Target, the biotin carboxyl carrier protein of acetyl-CoA carboxylase from Actinomycetes: MCAPMIGTFYHAPEPGAPPYVSVGDTITPGQPIGILEVMKMMSPVEADVAGRVVEILAADGTAVEFQQRLIAVEPA

Starting design, an antibody Fv: VH: QVQLQESGGGLVNLGGSMTLSCVASGFYFGLYFMSWVRQTPEKTLELVAAITGIRGEIYYPDTLKGRVTISRDNAKKTLYLQMSSLNFEDTALYYCARLDVAEMAFSYWGQGTTVTVSS VL: DIELTQSPPSLPVSLGDQVSISCRSSQSLLHSNGFTYLHWYLQKPGQSPKLVIYKVSNRASGVPDRFSGSGSGTDFTLKISRVAAEDLGLYFCSQTVQLPPTFGSGTKLEIK

Here is the predicted structure of the unmutated complex.
């Protein structure tokens, strides 16, 4: 699961809120996995595959590059 | 599937007010940057108002500031545009549109609702 | 606000023609992050606008490869290599490099 654009990646909709996904979660296509902020515009990053989250690769509140890996997913 | 459906247009008198609605489905509505974009009879497109996802920051063009209000009800998955002091230049087809960060562009538009200002 | 000027305003064509539409901006659409935020929409008669090209040259999903975009800075071009009937309508360029997003003046692609 890779960043669709350069920006700042967030695990949750606001500080202190539960993250959208955690290691061990099962995800489906279209499910939000995080938030990407690009030039003050925020939208969710949605899963493009079904599977189980095995690792969260991008830290909360950090800058990510275009196509940087965000989470590792084991396909169902 | 993403769907956006505008309503609330119609005939309105000069100086009047009206509220447009856009009902959304098929996505996590409250997370997305949403806008009202209007198309004049001359086919010119212009942004009327925008609201960011999550934080709800609002943007208006200077020429419309003070006469328009954008808001949303996340429970009803509905975007609103309130307009007051309507003039002939407000006659247009009003679209609801969703911005996606992958494209940084408006990837989804509704069918539009027509507002006609008459004397 | 960033002004976008398209030319020509009207472009009469025959099916199968190759055509080009120009978009010029009042200032650079290149952001300091290295991306250029210039997009193209097609509005077919009686329909809402649909994204065709984003970030200068990327085709939106389902858009045939006869559509291509190019340009940099302030000058941009949309090219259609073999105009089909479904390509007719009103074309807009648009920028999202700064708020508010703005749209070009429009180019009508129509049969001669």
């Amino acid at each position: 699961m890779c960043a669709p654009m350069i920006g700042t990646f967030y695990h949750a909709p606001e500080p202190g809120a539960p993250p959208y996904v955690s290691v061990g979660d099962t995800i489906t296509p279209g499910q939000p996995i995080g938030i990407l902020e690009v030039m003050k515009m925020m939208s969710p990053v949605e899963a493009d595959v079904a599977g189980r989250v095995v690792e969260i690769l991008a830290a909360d509140g950090t800058a990510v590059e275009f196509q940087q890996r965000l989470i590792a997913v084991e396909p169902a | 599937q993403v769907q956006l459906q505008e309503s609330g247009g119609g005939l309105v008198n000069l100086g009047g007010s009206m509220t447009l609605s856009c009902v959304a489905s098929g996505f996590y509505f409250g997370l997305y940057f949403m806008s009202w974009v209007r198309q004049t009879p001359e086919k010119t497109l212009e942004l009327v108002a925008a609201i960011t996802g999550i934080r709800g920051e609002i943007y208006y063009p200077d020429t419309l500031k003070g006469r328009v209000t954008i808001s949303r009800d996340n429970a009803k998955k509905t975007l609103y545009l309130q307009m007051s002091s309507l003039n002939f230049e407000d006659t247009a087809l009003y679209y609801c549109a969703r911005l996606d960060v992958a494209e940084m562009a408006f990837s989804y538009w509704g069918q539009g609702t027509t507002v006609t200002v008459s004397s | 606000d960033i002004e976008l000027t398209q030319s020509p305003p009207s472009l009469p064509v025959s099916l199968g023609d190759q055509v080009s539409i120009s978009c010029r901006s009042s200032q650079s659409l290149l952001h300091s992050n290295g991306f250029t935020y210039l997009h193209w929409y097609l509005q077919k008669p009686g329909q809402s606008p649909k994204l065709v090209i984003y970030k200068v040259s990327n085709r939106a999903s389902g858009v045939p490869d006869r559509f291509s975009g190019s340009g940099s800075g302030t000058d941009f071009t949309l090219k259609i290599s073999r105009v089909a009937a479904e390509d007719l309508g009103l074309y807009f360029c648009s920028q999202t490099v700064q708020l508010p997003p703005t749209f070009g003046s429009g180019t009508k692609l129509e049969i001669k």

The site centred on target residues I35 to E46, two strands and their connecting loop, rich in methionine and other nonpolar side chains. The heavy chain covered much of this stretch, with CDR-H3 against target V38, M41 and S43. The light chain's CDR-L1 met target M5, I6, M39 and F66.

All structures and binding outcomes here were computed, not measured. Residues are numbered sequentially along each chain, rather than by an antibody scheme.

## Round 1: heavy V101G

The edit was heavy V101G, and the predicted hold on the target was looser. In CDR-H3, valine had rested against target L36, V38 and S43; with glycine, the complex could not be placed reliably. Removing the side chain probably cost nonpolar contact and made the loop more flexible. The start remained the working design.

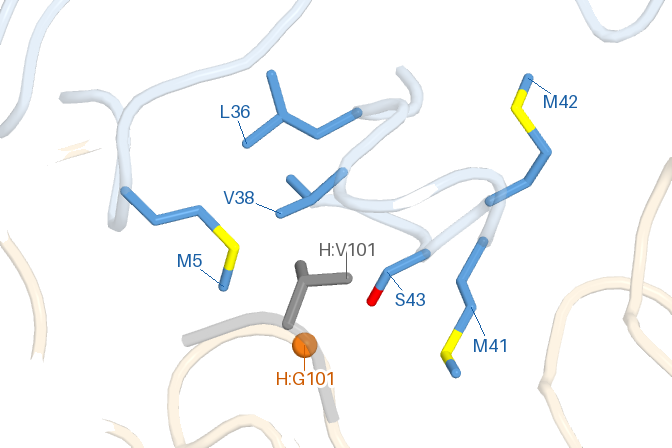
Heavy V101G, with the old residue in gray, the new in orange, and target residues including L36, V38 and S43 in blue. Each close-up shows one of several predicted models, with close polar atoms joined by dashes; the discussion ignores those that don't recur across predictions.

## Round 2: heavy M104N

Once heavy M104N was made, the modelled interaction was undermined. This CDR-H3 methionine had touched target V38 and M41, and the variant had no dependable binding geometry. Short, polar asparagine was likely a poor partner for those greasy side chains. Methionine stayed.

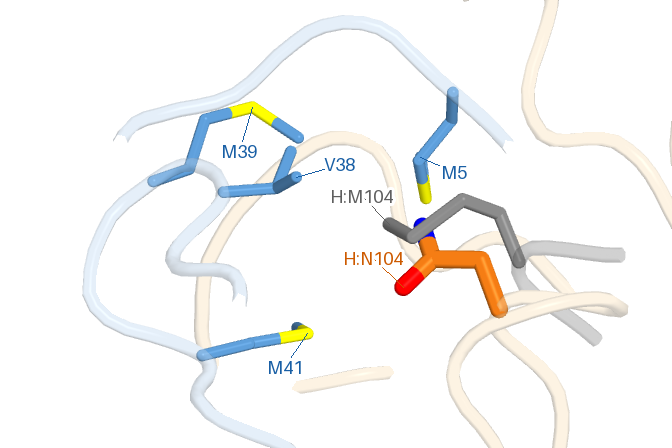
Heavy M104N beside target V38, M39 and M41.

## Round 3: heavy A102Y

Here is what heavy A102Y did: it lowered predicted affinity. Alanine, also in CDR-H3, had sat against target P4. Tyrosine's placement was uncertain, but a space suited to a methyl group may have been too small for a ring. The edit was dropped.

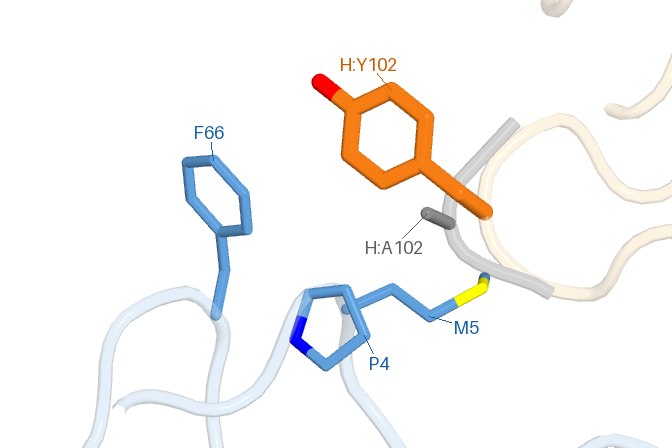
Heavy A102Y with target P4, M5 and F66.

## Round 4: heavy I54H

Under heavy I54H, predicted binding was better. Isoleucine in CDR-H2 had contacted target P13 and I35. Histidine kept both, reached target M42 and hydrogen-bonded to the P13 backbone, suggesting that the spot rewarded a ring able to combine packing with a polar bond. Heavy V101 also gained contact with target M41 and M42 and a backbone hydrogen bond to S43. This became the working design.

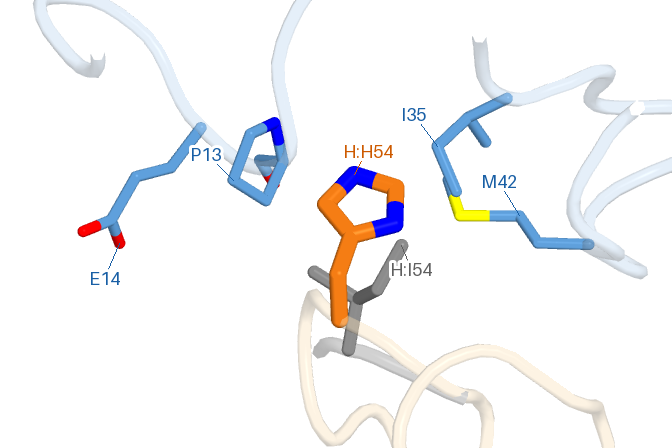
Heavy I54H among target P13, E14, I35 and M42.

## Round 5: heavy L31H

Per the model, heavy L31H lowered affinity sharply. Leucine in CDR-H1 had lain against target Y20, P32 and P44, whereas the variant yielded no trustworthy arrangement. This largely nonpolar patch perhaps offered histidine nothing to repay burying its nitrogens. The edit was discarded.

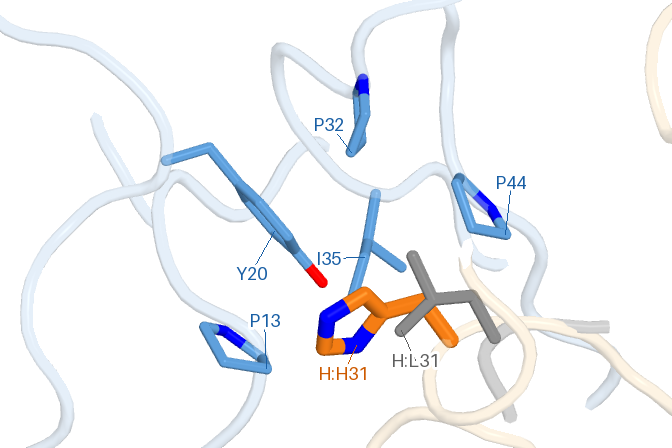
Heavy L31H near target Y20, P32 and P44.

## Round 6: heavy V101N

Swapping in heavy V101N left a much weaker predicted binder. By now valine touched target L36, V38, M41, M42 and S43. Asparagine gave no reliable structure, and since it is close to valine in size, its polarity or shape was the likely problem. Valine stayed.

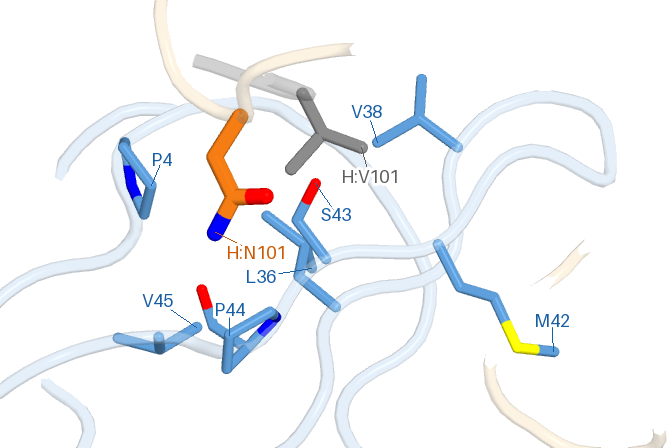
Heavy V101N, laid onto the earlier design's pose, with target L36, V38, M42 and S43.

## Round 7: heavy V101Y

The edit was heavy V101Y, and the computed hold was far looser. Valine's contacts around target L36 and V38 gave way to an uncertain fit, plausibly because tyrosine was too bulky. With smaller, more polar and larger replacements all behind it, valine was retained.

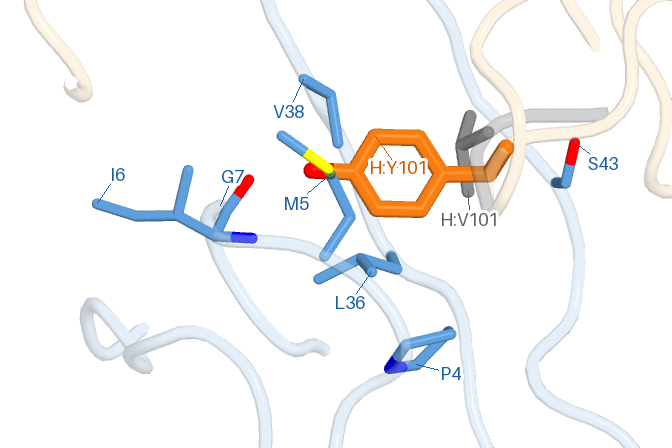
Heavy V101Y, superimposed on the earlier design's pose, with target P4, L36, V38 and S43.

## Round 8: heavy A102F

Once heavy A102F was made, the predicted interaction was severely undermined. Alanine had met target P4, but phenylalanine could not be positioned with confidence. Rings with and without a hydroxyl had now both lost, which pointed to bulk as the cause. The edit was rejected.

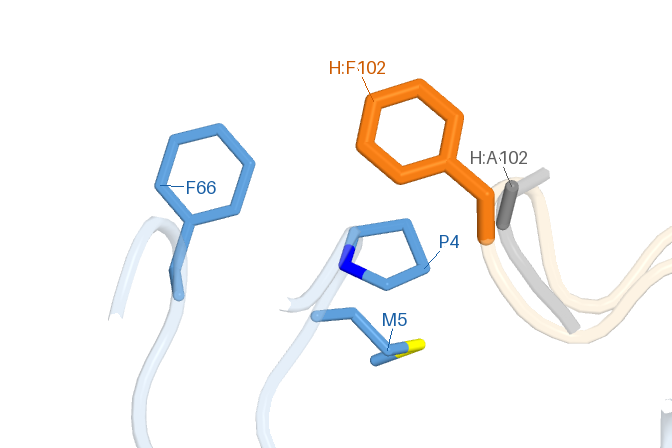
Heavy A102F beside target P4, M5 and F66.

## Round 9: heavy A102T

Here is what heavy A102T did: it reduced expected affinity. Threonine still touched target P4, and new contacts appeared elsewhere, including a backbone hydrogen bond from heavy F33 to target S43. However, heavy V101 lost target V38, M41 and M42. Even a modest enlargement seemed to disturb that neighbour, and alanine stayed.

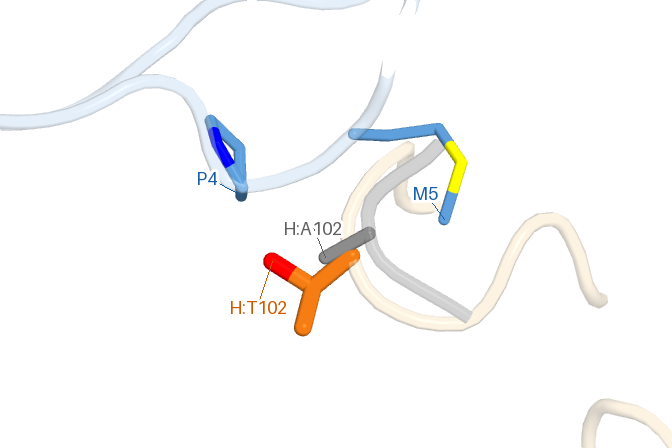
Heavy A102T with target P4 and M5.

## Round 10: heavy D100R

Under heavy D100R, modelled binding was worse. The CDR-H3 aspartate had only grazed target S43, while arginine formed a salt bridge with target E46. The contacts did not explain the loss, though reversing a charge may have carried a cost within the antibody itself. The working design kept aspartate.

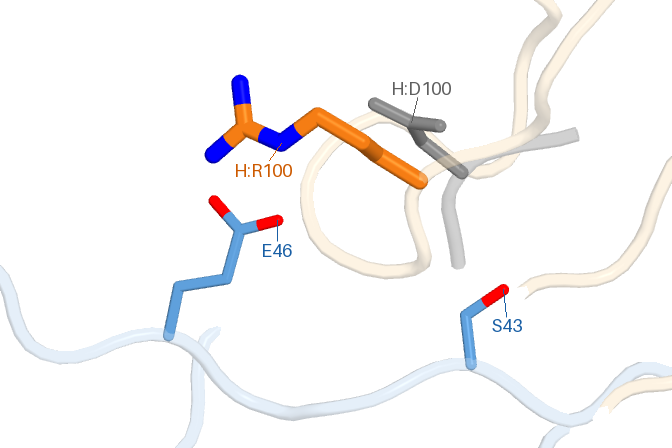
Heavy D100R near target S43 and E46.

## Round 11: heavy L31V

Per the model, heavy L31V boosted affinity. Leucine had touched target Y20, P32 and P44; valine kept P44 and exchanged the others for I35. Heavy Y28 took up contact with target Y20, and heavy T52 hydrogen-bonded to the target M42 backbone. A shorter, still nonpolar side chain may have let the loops settle better, even though heavy H54 lost its packing against target P13 and heavy R55 its salt bridge to target E37. The edit was carried forward.

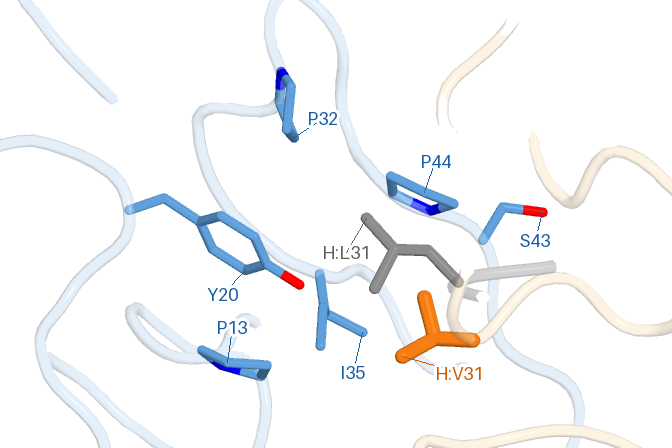
Heavy L31V among target Y20, P32, I35 and P44.

## Round 12: light Y37F

Swapping in light Y37F gave a stronger predicted binder. In CDR-L1, both rings lay against target M5 and M39, so shedding the hydroxyl probably suited these nonpolar neighbours. Heavy H54 also regained target P13, and heavy M104 reached target M39. The edit joined the working design.

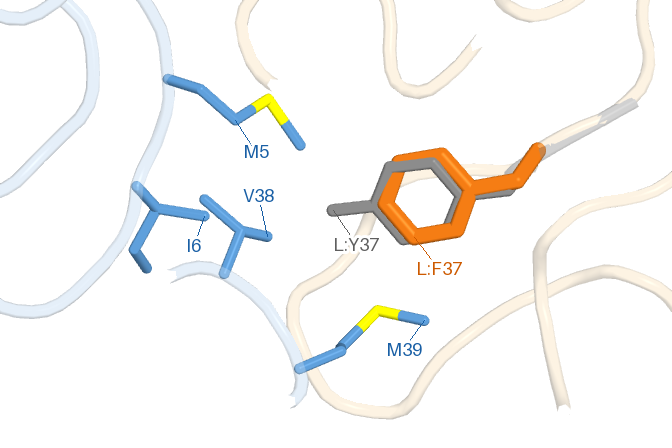
Light Y37F with target M5, I6, V38 and M39.

## Round 13: heavy Y32W

The edit was heavy Y32W, and the predicted hold was tighter. Tyrosine in CDR-H1 had covered target S43 and P44 and hydrogen-bonded to E46. Tryptophan kept the packing without that bond, and its broader ring may have more than made up the difference. It was kept.

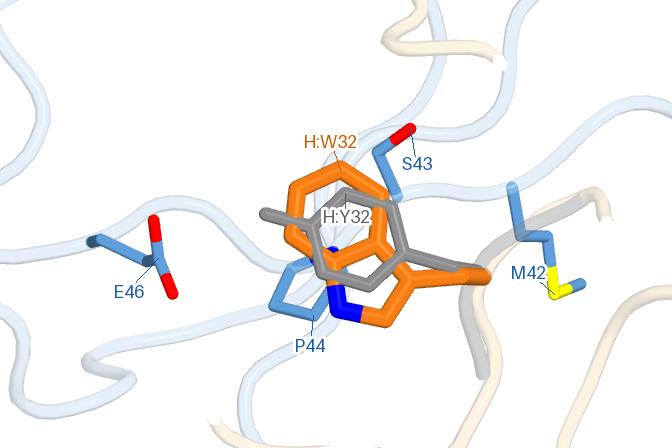
Heavy Y32W beside target S43, P44 and E46.

## Round 14: light A60L

Once light A60L was made, the computed interaction stayed about as it was in the working design. Neither residue at this CDR-L2 position made lasting contact with the target, so the added nonpolar surface presumably had nothing there to cover. The edit was not adopted.

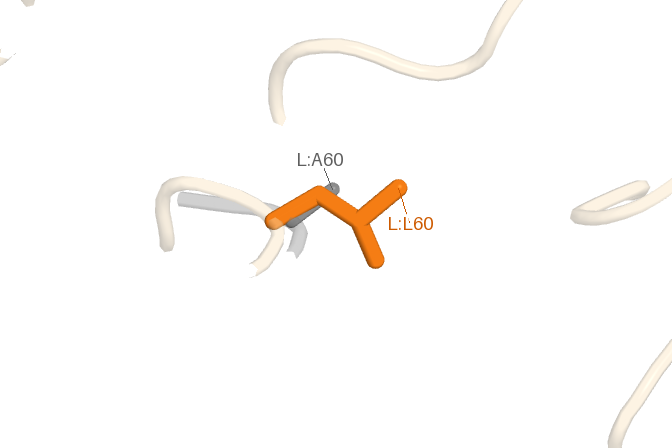
Light A60L, with no target residue close enough to draw.

## Round 15: light P100L

Here is what light P100L did: it left predicted affinity essentially unchanged. In CDR-L3, neither proline nor leucine engaged the target consistently. Heavy M104 lost touch with target M39, at no evident cost. Proline remained.

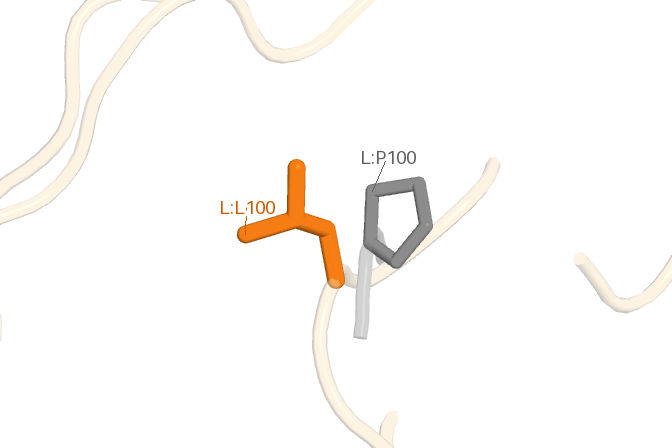
Light P100L, with no target residue within drawing range.

## Round 16: heavy Y59I

Under heavy Y59I, modelled binding was largely unaffected. This CDR-H2 position had no persistent target contact before or after, a reminder that a CDR residue need not belong to the interface. The working design kept tyrosine.

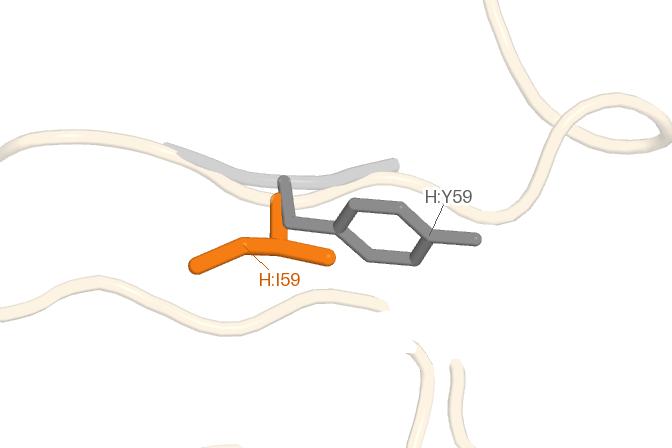
Heavy Y59I, with the target too distant to show.

## Round 17: heavy L99V

Per the model, heavy L99V greatly lowered affinity. Valine still touched target M41, but this CDR-H3 position lost its backbone hydrogen bond to target S43. Heavy Y28 also left target Y20 and P44 for G30 and Q31. Branching nearer the backbone may have distorted the loop and shifted the whole fit. Leucine stayed.

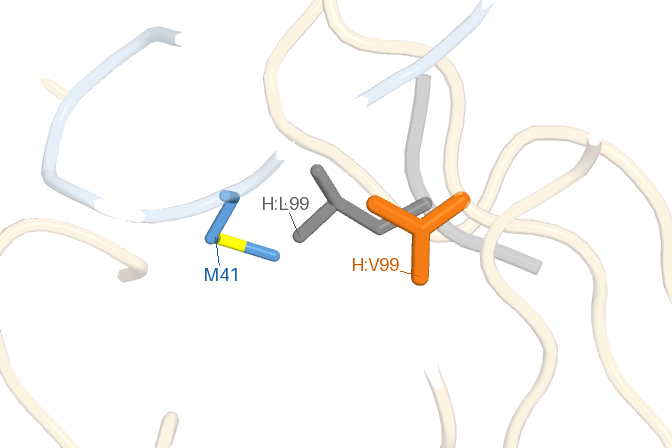
Heavy L99V next to target M41.

## The resulting design

The best design combined heavy L31V/Y32W/I54H with light Y37F. It was predicted to bind far better than the start, with a confidently modelled interface.

Its sequence: VH: QVQLQESGGGLVNLGGSMTLSCVASGFYFGVWFMSWVRQTPEKTLELVAAITGHRGEIYYPDTLKGRVTISRDNAKKTLYLQMSSLNFEDTALYYCARLDVAEMAFSYWGQGTTVTVSS VL: DIELTQSPPSLPVSLGDQVSISCRSSQSLLHSNGFTFLHWYLQKPGQSPKLVIYKVSNRASGVPDRFSGSGSGTDFTLKISRVAAEDLGLYFCSQTVQLPPTFGSGTKLEIK

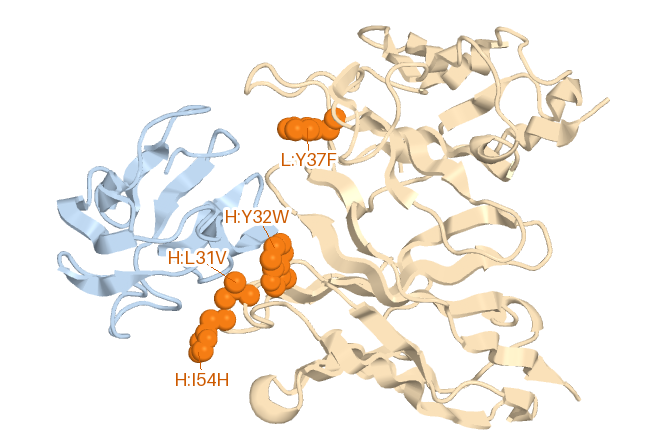
The whole final complex, with the target pale blue, the binder pale orange and the side chains that differ from the start as orange spheres.

The predictions favored a closely fitted, nonpolar CDR-H3. Heavy L99, V101 and M104 gathered around target M41, with L99 and V101 also making backbone hydrogen bonds to target S43, while heavy A102 stayed small against target P4.

Around that core, they favored a short nonpolar residue at heavy 31 and a broad aromatic at heavy 32, both over target P44, and a ring without a hydroxyl at light 37, against target M5 and M39. Heavy 54 did better with a ring that could hydrogen-bond. In the final model its partner was target E14, which also formed a salt bridge with heavy R55.

They disfavored the polar replacements tried at heavy 31, 101 and 104, glycine or tyrosine at heavy 101, added bulk at heavy 102, valine at heavy 99 and arginine at heavy 100. Edits away from the contact surface brought no predicted gain. Overall, the size and fit of nonpolar side chains appeared to matter more than gaining a salt bridge.